User: The target is a LysR family transcriptional regulator from Sphingobium fluviale.

Target sequence: MINAGRKRISRVNVRTFDIGKFDLNLLRALHMLLRERNVTRAANELHVTQQAMSGSLKRLRQHFDDPLFIRVGQHLEPTPMVLIFIES

Starting nanobody, numbered sequentially: EVQLVESGGGLVQPGGSLRLSCAASDYSFSDYIFGWYRQAPGKGREFVAAILWRRVTSYADSVKGRFTISRDNSKNTVYLQMNSLRAEDTAVYYCAADPVSRPGENYWGQGTQVTVSS

In silico complex, binder last:
């Protein structure tokens, strides 16, 4: 099957994961969501609203095409993609 | 508190490459977003690149595809590989450690000069 005009790239080099558009607040959101496993607590730690944190998570999900965190009871659990992000 | 020491700056011709290093004193590197910023004469300090954890990166549009940020956790060192350098890349380059739990309270290195000139 020929991929005419479609870029088949970068996916084979999984050493780093660029978030695309420059936005350090998305990096802070990603970190704090992993640490707190809870949107409300992550928002509180960064002094933003829960709505702003949820918006950041939505943008991260769209960029990576992955849920990144899945709700399990009252907590968030990281997906395998997030575990790869932090893998040494 | 984090102490940061940059090195690797110098004079290079257009199209050349340099690798900057930033040695960090803090062993709790997972608590920080590390980044590179630069300041050209008469201009404000501008963002260049950042790395969270080991693999999640962000770049300014002006350097994307030419610069690569990375880190070596065993050496507590962050790198900036700069390829295809242009005259407009001339600046003092600063390493920064952004404590995730205290946004806006960056620790800064002293800077290293990069000059791209014929």
């Amino acid at each position: 099957m020929i991929n005419a005009g479609r870029k088949r790239i970068s996916r084979v080099n999984v050493r780093t994961f660029d978030i695309g558009k420059f936005d350090l607040n998305l990096l802070r959101a990603l970190h704090m969501l992993l640490r707190e496993r809870n949107v409300t607590r992550a928002a509180n730690e960064l002094h933003v609203t829960q709505q702003a944190m949820s918006g950041s998570l939505k943008r991260l999900r769209q960029h990576f095409d992955d849920p990144l965190f899945i709700r399990v009871g009252q907590h968030l659990e990281p997906t395998p993609m997030v575990l790869i992000f932090i893998e040494s | 508190e984090v102490q940061l020491v940059e090195s690797g700056g110098g004079l290079v011709q257009p199209g050349g490459s340099l690798r900057l290093s930033c040695a960090a004193s803090d062993y709790s590197f997972s608590d920080y977003i590390f980044g590179w910023y630069r300041q050209a004469p008469g201009k404000g300090r501008e963002f260049v690149a950042a790395i969270l954890w080991r693999r999640v990166t962000s770049y300014a549009d002006s350097v994307k595809g030419r610069f690569t940020i990375s880190r070596d956790n065993s050496k507590n060192t962050v790198y900036l590989q700069m390829n295809s350098l242009r005259a407009e890349d001339t600046a003092v380059y600063y390493c920064a450690a952004d404590p995730v739990s205290r946004p806006g309270e960056n620790y800064w290195g002293q800077g290293t000069q990069v000059t791209v000139s014929s």

All structures and binding effects here are computed, not measured.

The first trial makes Ile33Arg and Thr57Met in the binder. Ile33 touches target Leu27 and Arg28; Thr57 touches target Thr16 and forms backbone hydrogen bonds with Phe17 and Ile19. What happens?

Model: The variant is predicted to bind far more weakly, so the starting design remains the template. No reliable pose emerges to show which substitution is responsible.

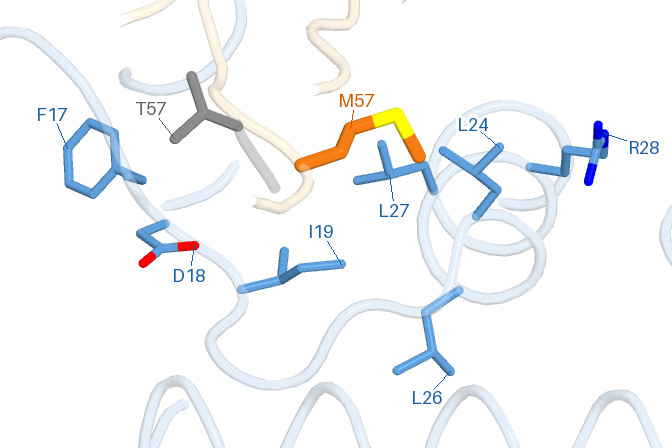
Thr57Met is overlaid on the template's pose near Phe17 and Ile19, with the old side chain gray, the new orange and target residues blue. In every panel, a dashed line is a polar contact in that particular model; some don't hold up in repeat predictions, and the text doesn't count them.

User: What about Tyr59Gly with Pro103Tyr? Tyr59 grazes target Asp18 and Gly20, and Pro103 rests on target Arg28.

Model: Predicted binding is much weaker, and the pose is uncertain. Adding glycine or removing proline might loosen the binder's loops.

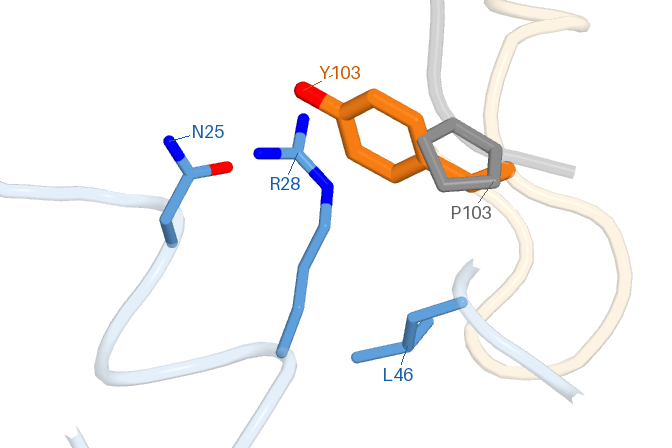
Pro103Tyr is overlaid on the template's pose near target Arg28.

User: And Thr57Asp alone, where the binder pairs with target Phe17 and Ile19?

Model: It is predicted to bind more weakly. Asp57 holds no lasting contact, perhaps because aspartate suits an extended, paired strand less than threonine does.

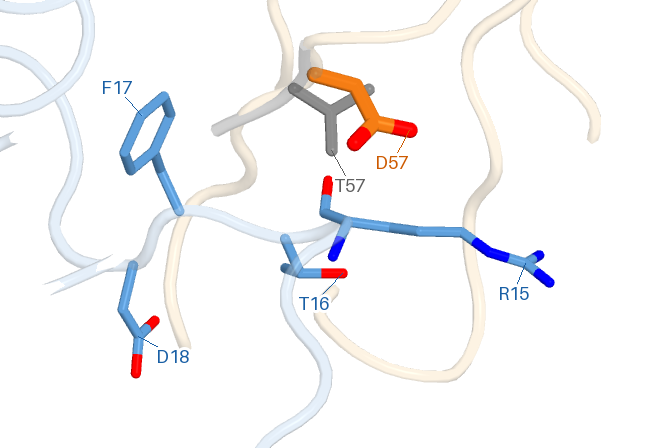
Thr57Asp appears with target Thr16, Phe17 and Asp18.

User: Next come Ser30Ala and Leu52His. Ser30 brushes target His31, while Leu52 lies against target Leu27, Leu30 and His31.

Model: This pair is predicted to bind far more weakly, without a dependable pose. Histidine may be too polar for that helical patch, though its effect is not isolated.

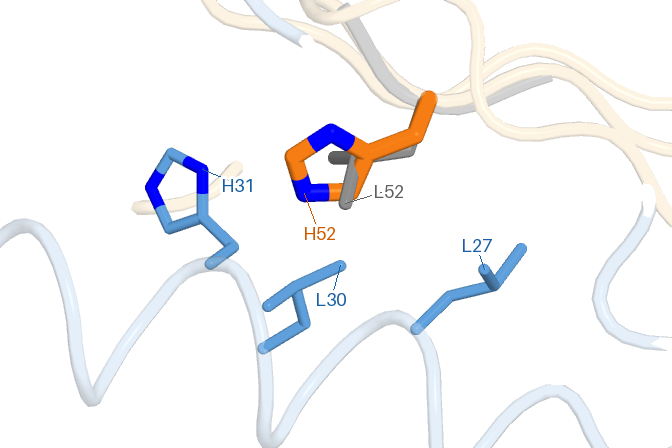
Leu52His is superimposed on the template's pose by target Leu27, Leu30 and His31.

User: How about Leu52Ile with Ile33Ser? Both original residues touch target Leu27.

Model: Much weaker binding is predicted, and the binder cannot be placed confidently. Lost hydrophobic surface at 33 or altered branching at 52 could contribute.

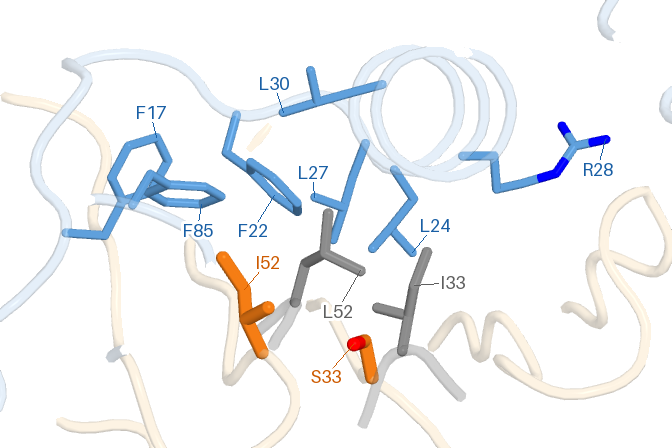
Leu52Ile and Ile33Ser appear with target Leu27, Arg28 and Leu30.

User: What do Arg54Ser and Val56Ile do? Arg54 touches target Ser88, and Val56 meets target Leu30 and Phe85.

Model: The variant is predicted to bind far more weakly. With no trustworthy pose, contacts cannot explain why.

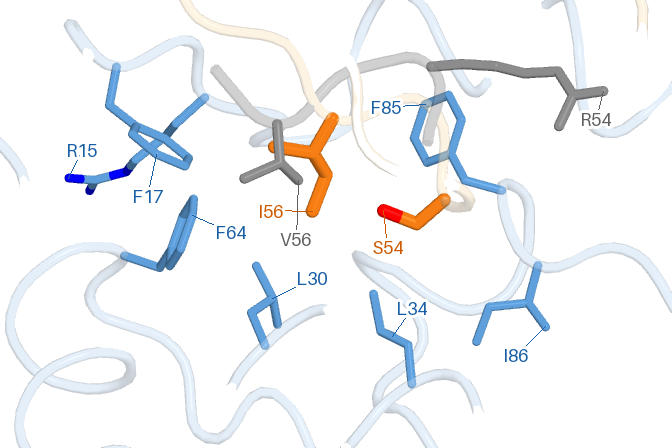
Val56Ile and Arg54Ser are drawn with target Leu30, Phe64 and Phe85.

User: And Arg55Gly with Pro99His? Arg55 lies against target Phe17 and Phe85 and hydrogen-bonds to the target backbone at Arg15, Phe17, Ile84 and Glu87. Pro99 has no stable contact.

Model: Binding is predicted to be far weaker, with the pose unresolved. Losing arginine's network is a plausible cause, although both residues change.

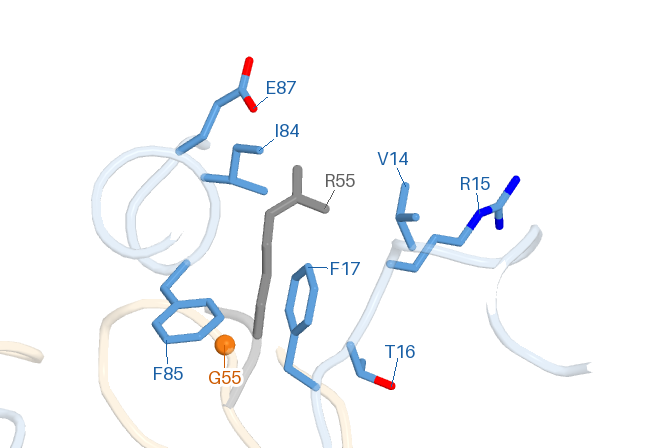
Arg55Gly is overlaid on the template's pose among target Phe17, Phe85 and Glu87.

User: Suppose Pro99His instead accompanies Val56Leu, replacing the valine against target Leu30 and Phe85.

Model: This design is predicted to bind far more tightly and becomes the template. Leu56 meets target Phe64 and Phe85, and His99 makes a backbone hydrogen bond to target Arg28. Binder Arg54 and Arg55 also gain contact with target Val14. Leucine may fill the aromatic pocket better, but neither substitution can take sole credit.

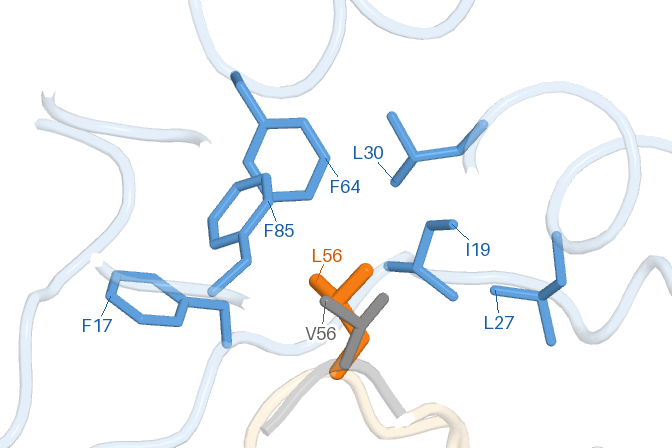
Val56Leu appears among target Phe17, Phe64 and Phe85.

User: What of Glu105Leu? Glu105 makes no persistent target contact.

Model: Weaker binding is predicted. Leu105 reaches target Leu24, but binder Asp98 loses that contact and His99 loses its bond to target Arg28. These losses may outweigh the contacts gained.

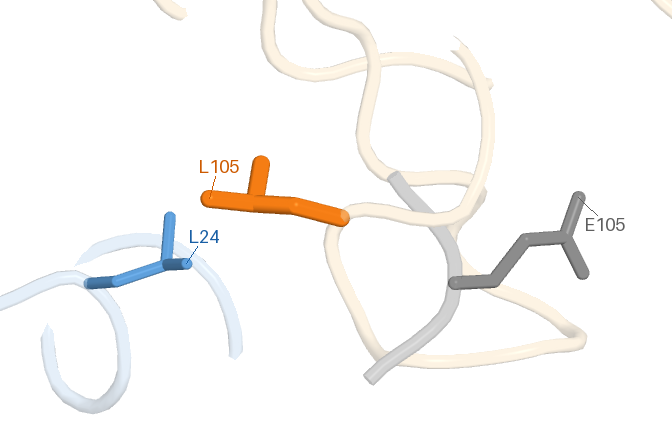
Glu105Leu is shown with target Leu24.

User: And Arg54Pro? Arg54 now touches target Val14 and Ser88, bonding to the latter's backbone.

Model: It is predicted to bind more tightly and is carried forward. Pro54 sits against target Ile86, Glu87 and Ser88, while binder Arg55 trades a hydrogen bond to target Ile84 for one to Phe85. Proline may stiffen this CDR2 turn in a suitable shape.

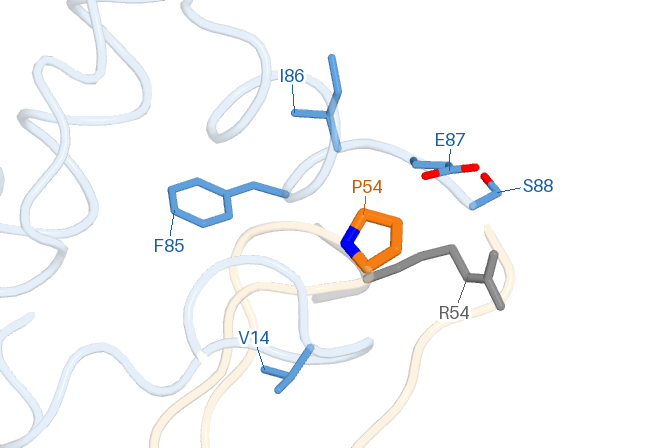
Arg54Pro appears beside target Ile86, Glu87 and Ser88.

User: The next trial pairs Ser30Leu, at the edge of target His31, with Pro103Glu, where proline rests on target Arg28.

Model: The prediction is much weaker binding. Leu30 still only skims target His31, Glu103 hardly reaches target Arg28, and binder Arg55 loses a salt bridge to target Glu87. An opposite charge apparently cannot replace proline's packing, though Leu30 may share the blame.

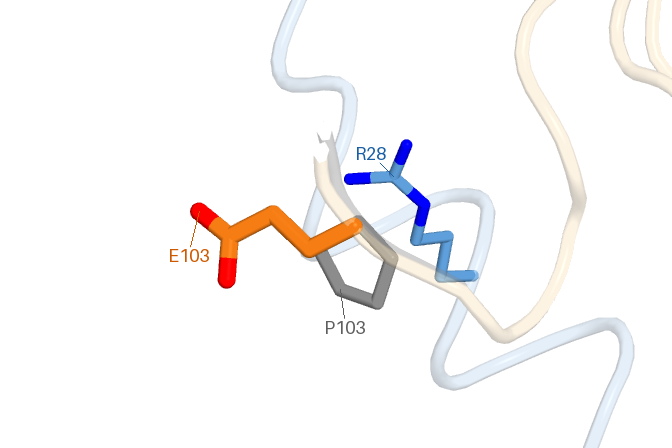
Pro103Glu is drawn with target Arg28.

User: What about Leu52Tyr? Leu52 currently contacts target Leu27 and His31.

Model: It is predicted to bind far more weakly. Tyr52 keeps both contacts and adds a hydrogen bond to target His31, so the contacts leave the loss unexplained.

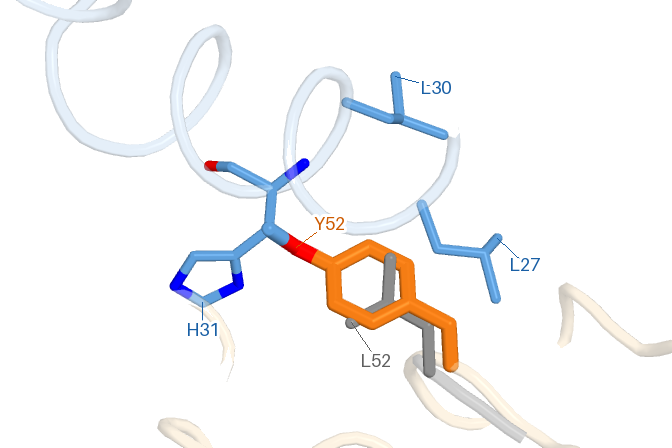
Leu52Tyr appears with target Leu27, Leu30 and His31.

User: And Ala50Leu, where alanine touches target Phe22?

Model: Predicted binding is essentially unchanged, so the template stays. Leu50 adds contact with target Leu27, but binder Arg55, Thr57 and Ser58 each lose a polar interaction, possibly cancelling the gain.

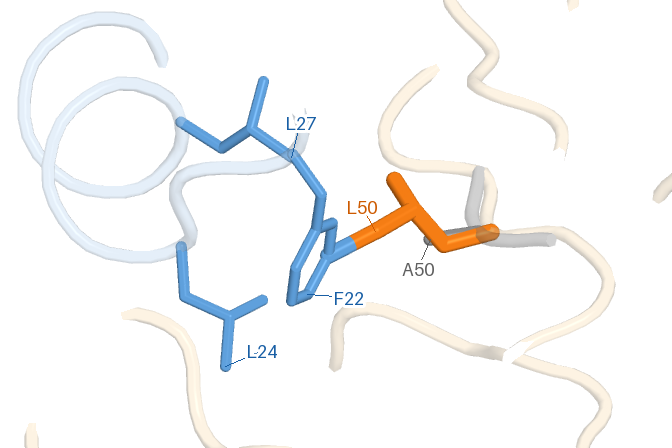
Ala50Leu is shown with target Phe22, Leu24 and Leu27.

User: How does Ala50Gly fare with Asp98Tyr? The old residues touch target Phe22 and Leu24, respectively.

Model: The pair is predicted to bind more tightly, and both enter the template. Tyr98 covers target Phe22 and Leu24, while Gly50 largely withdraws from target Phe22 and binder Ile33 gains contact with it. The ring may suit this hydrophobic patch, with glycine making room, but their contributions are not separated.

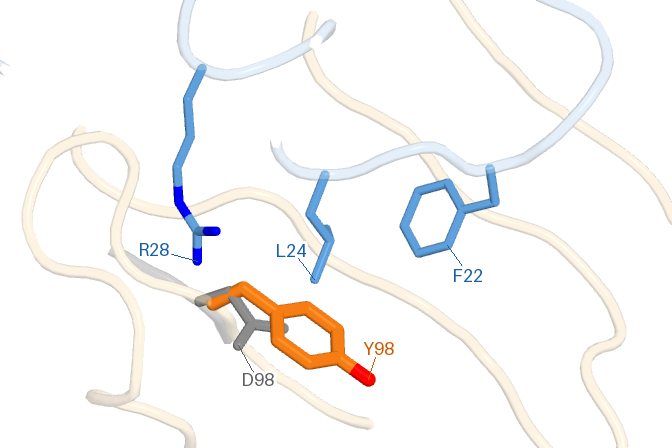
Asp98Tyr appears with target Phe22, Leu24 and Arg28.

User: Next are Pro54Ser and Leu56Met. Pro54 meets target Ile86 through Ser88, and Leu56 nestles among target Phe17, Ile19, Phe64 and Phe85.

Model: Far weaker binding is predicted, with no convincing pose. Both substitutions add flexibility, which might unsettle CDR2.

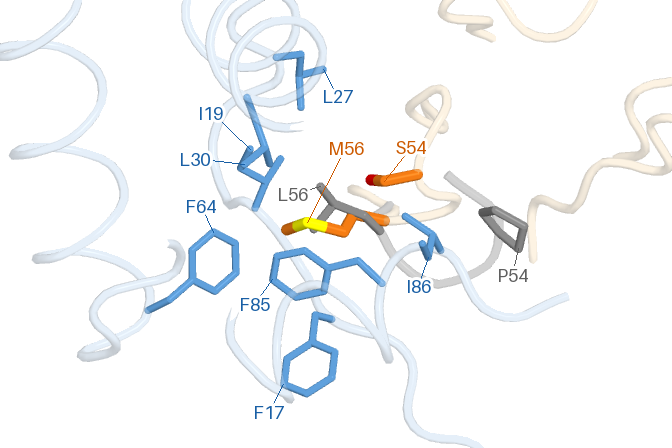
Leu56Met and Pro54Ser are overlaid on the template's pose near target Phe64, Phe85 and Ile86.

User: What about Phe34Leu and Tyr59His? Phe34 only brushes target Phe22, as Tyr59 does target Asp18.

Model: The variant is predicted to bind about as tightly, and the template is retained. Both contacts stay marginal, probably explaining the tolerance.

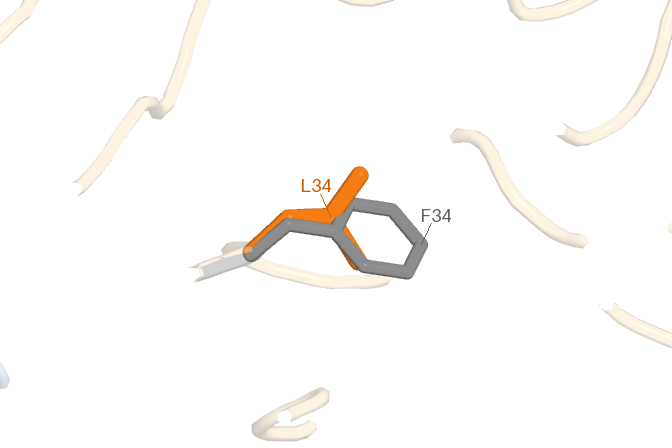
Phe34Leu is shown with no target residue near enough to draw.

User: And Gly50Leu with Leu56Met? Gly50 grazes target Phe22, and Leu56 occupies the aromatic pocket.

Model: This combination is predicted to bind much more weakly. Leu50 reaches target Leu24, binder Ile33 and Phe47 lose target Phe22, and Met56 exchanges target Phe17 for Leu30. The earlier tolerance of Leu50 casts suspicion on methionine, but leucine might also fit poorly now that Tyr98 is present.

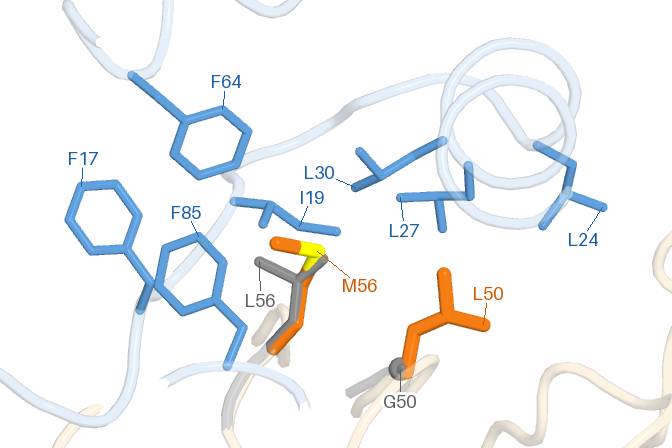
Leu56Met and Gly50Leu appear with target Phe17, Leu24 and Leu30.

User: What does Leu56Phe do alone, in that pocket of target Phe17, Ile19, Phe64 and Phe85?

Model: It is predicted to bind more weakly. Phe56 keeps target Phe64 and Phe85 but swaps Phe17 and Ile19 for Leu27 and Leu30, suggesting that leucine better bridges the target's loop and helices.

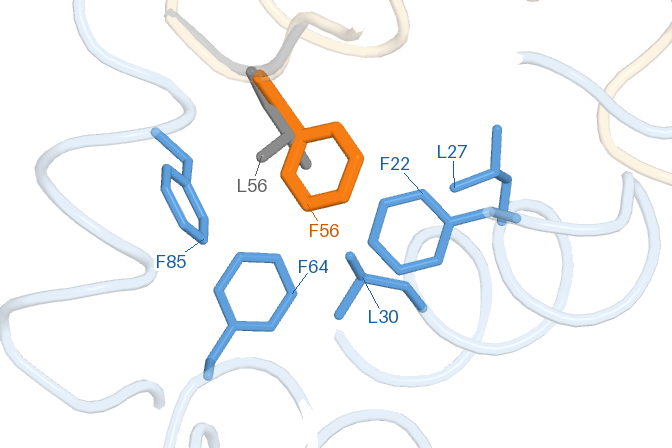
Leu56Phe appears near target Leu27, Phe64 and Phe85, with the template overlaid on the new pose.

User: Which design comes out best overall?

Model: The one carrying Ala50Gly, Arg54Pro, Val56Leu, Asp98Tyr and Pro99His, which is predicted to bind far more tightly than the start, with a confidently modelled interface.

Final sequence: EVQLVESGGGLVQPGGSLRLSCAASDYSFSDYIFGWYRQAPGKGREFVAGILWPRLTSYADSVKGRFTISRDNSKNTVYLQMNSLRAEDTAVYYCAAYHVSRPGENYWGQGTQVTVSS

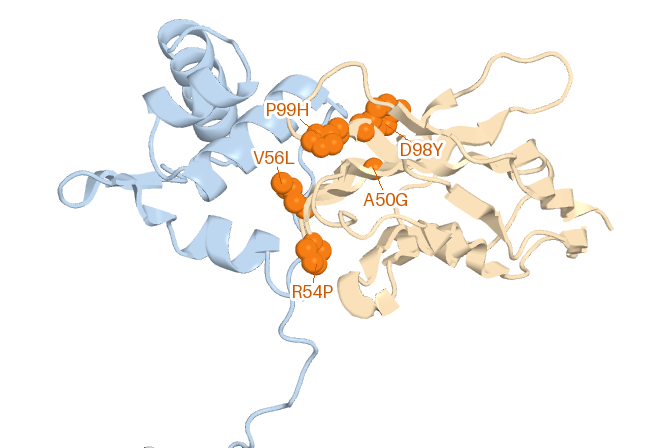
The final complex shows the target in pale blue, the binder in pale orange and the substituted side chains as orange spheres.

User: What does this target want from a binder?

Model: The predictions favor an interface centered on CDR2. Binder Leu52 and Trp53 lay hydrophobic side chains on the target helix around His31, Pro54 fits against the target's tail, and Leu56 fills the pocket by target Phe64 and Phe85. Binder Arg55 and Thr57 pair with the target backbone at Phe17 and Ile19, and binder Lys64 forms a salt bridge with target Asp18.

Nearby, they favor nonpolar cover for target Phe22 from binder Ile33, Phe47 and Tyr98, alongside a tiny Gly50. Binder His99 offers target Arg28 a backbone hydrogen bond, and Pro103 offers it packing. Support for Gly50, Tyr98 and His99 comes only from paired substitutions.

In the binder, the predictions argue against tyrosine at 52, phenylalanine at 56, aspartate at 57 and leucine at 105, and less directly against methionine at 56 or glycine at 55. They favor side chains that fit while preserving the backbone pairing, since added bulk or an extra contact does not by itself bring tighter predicted binding.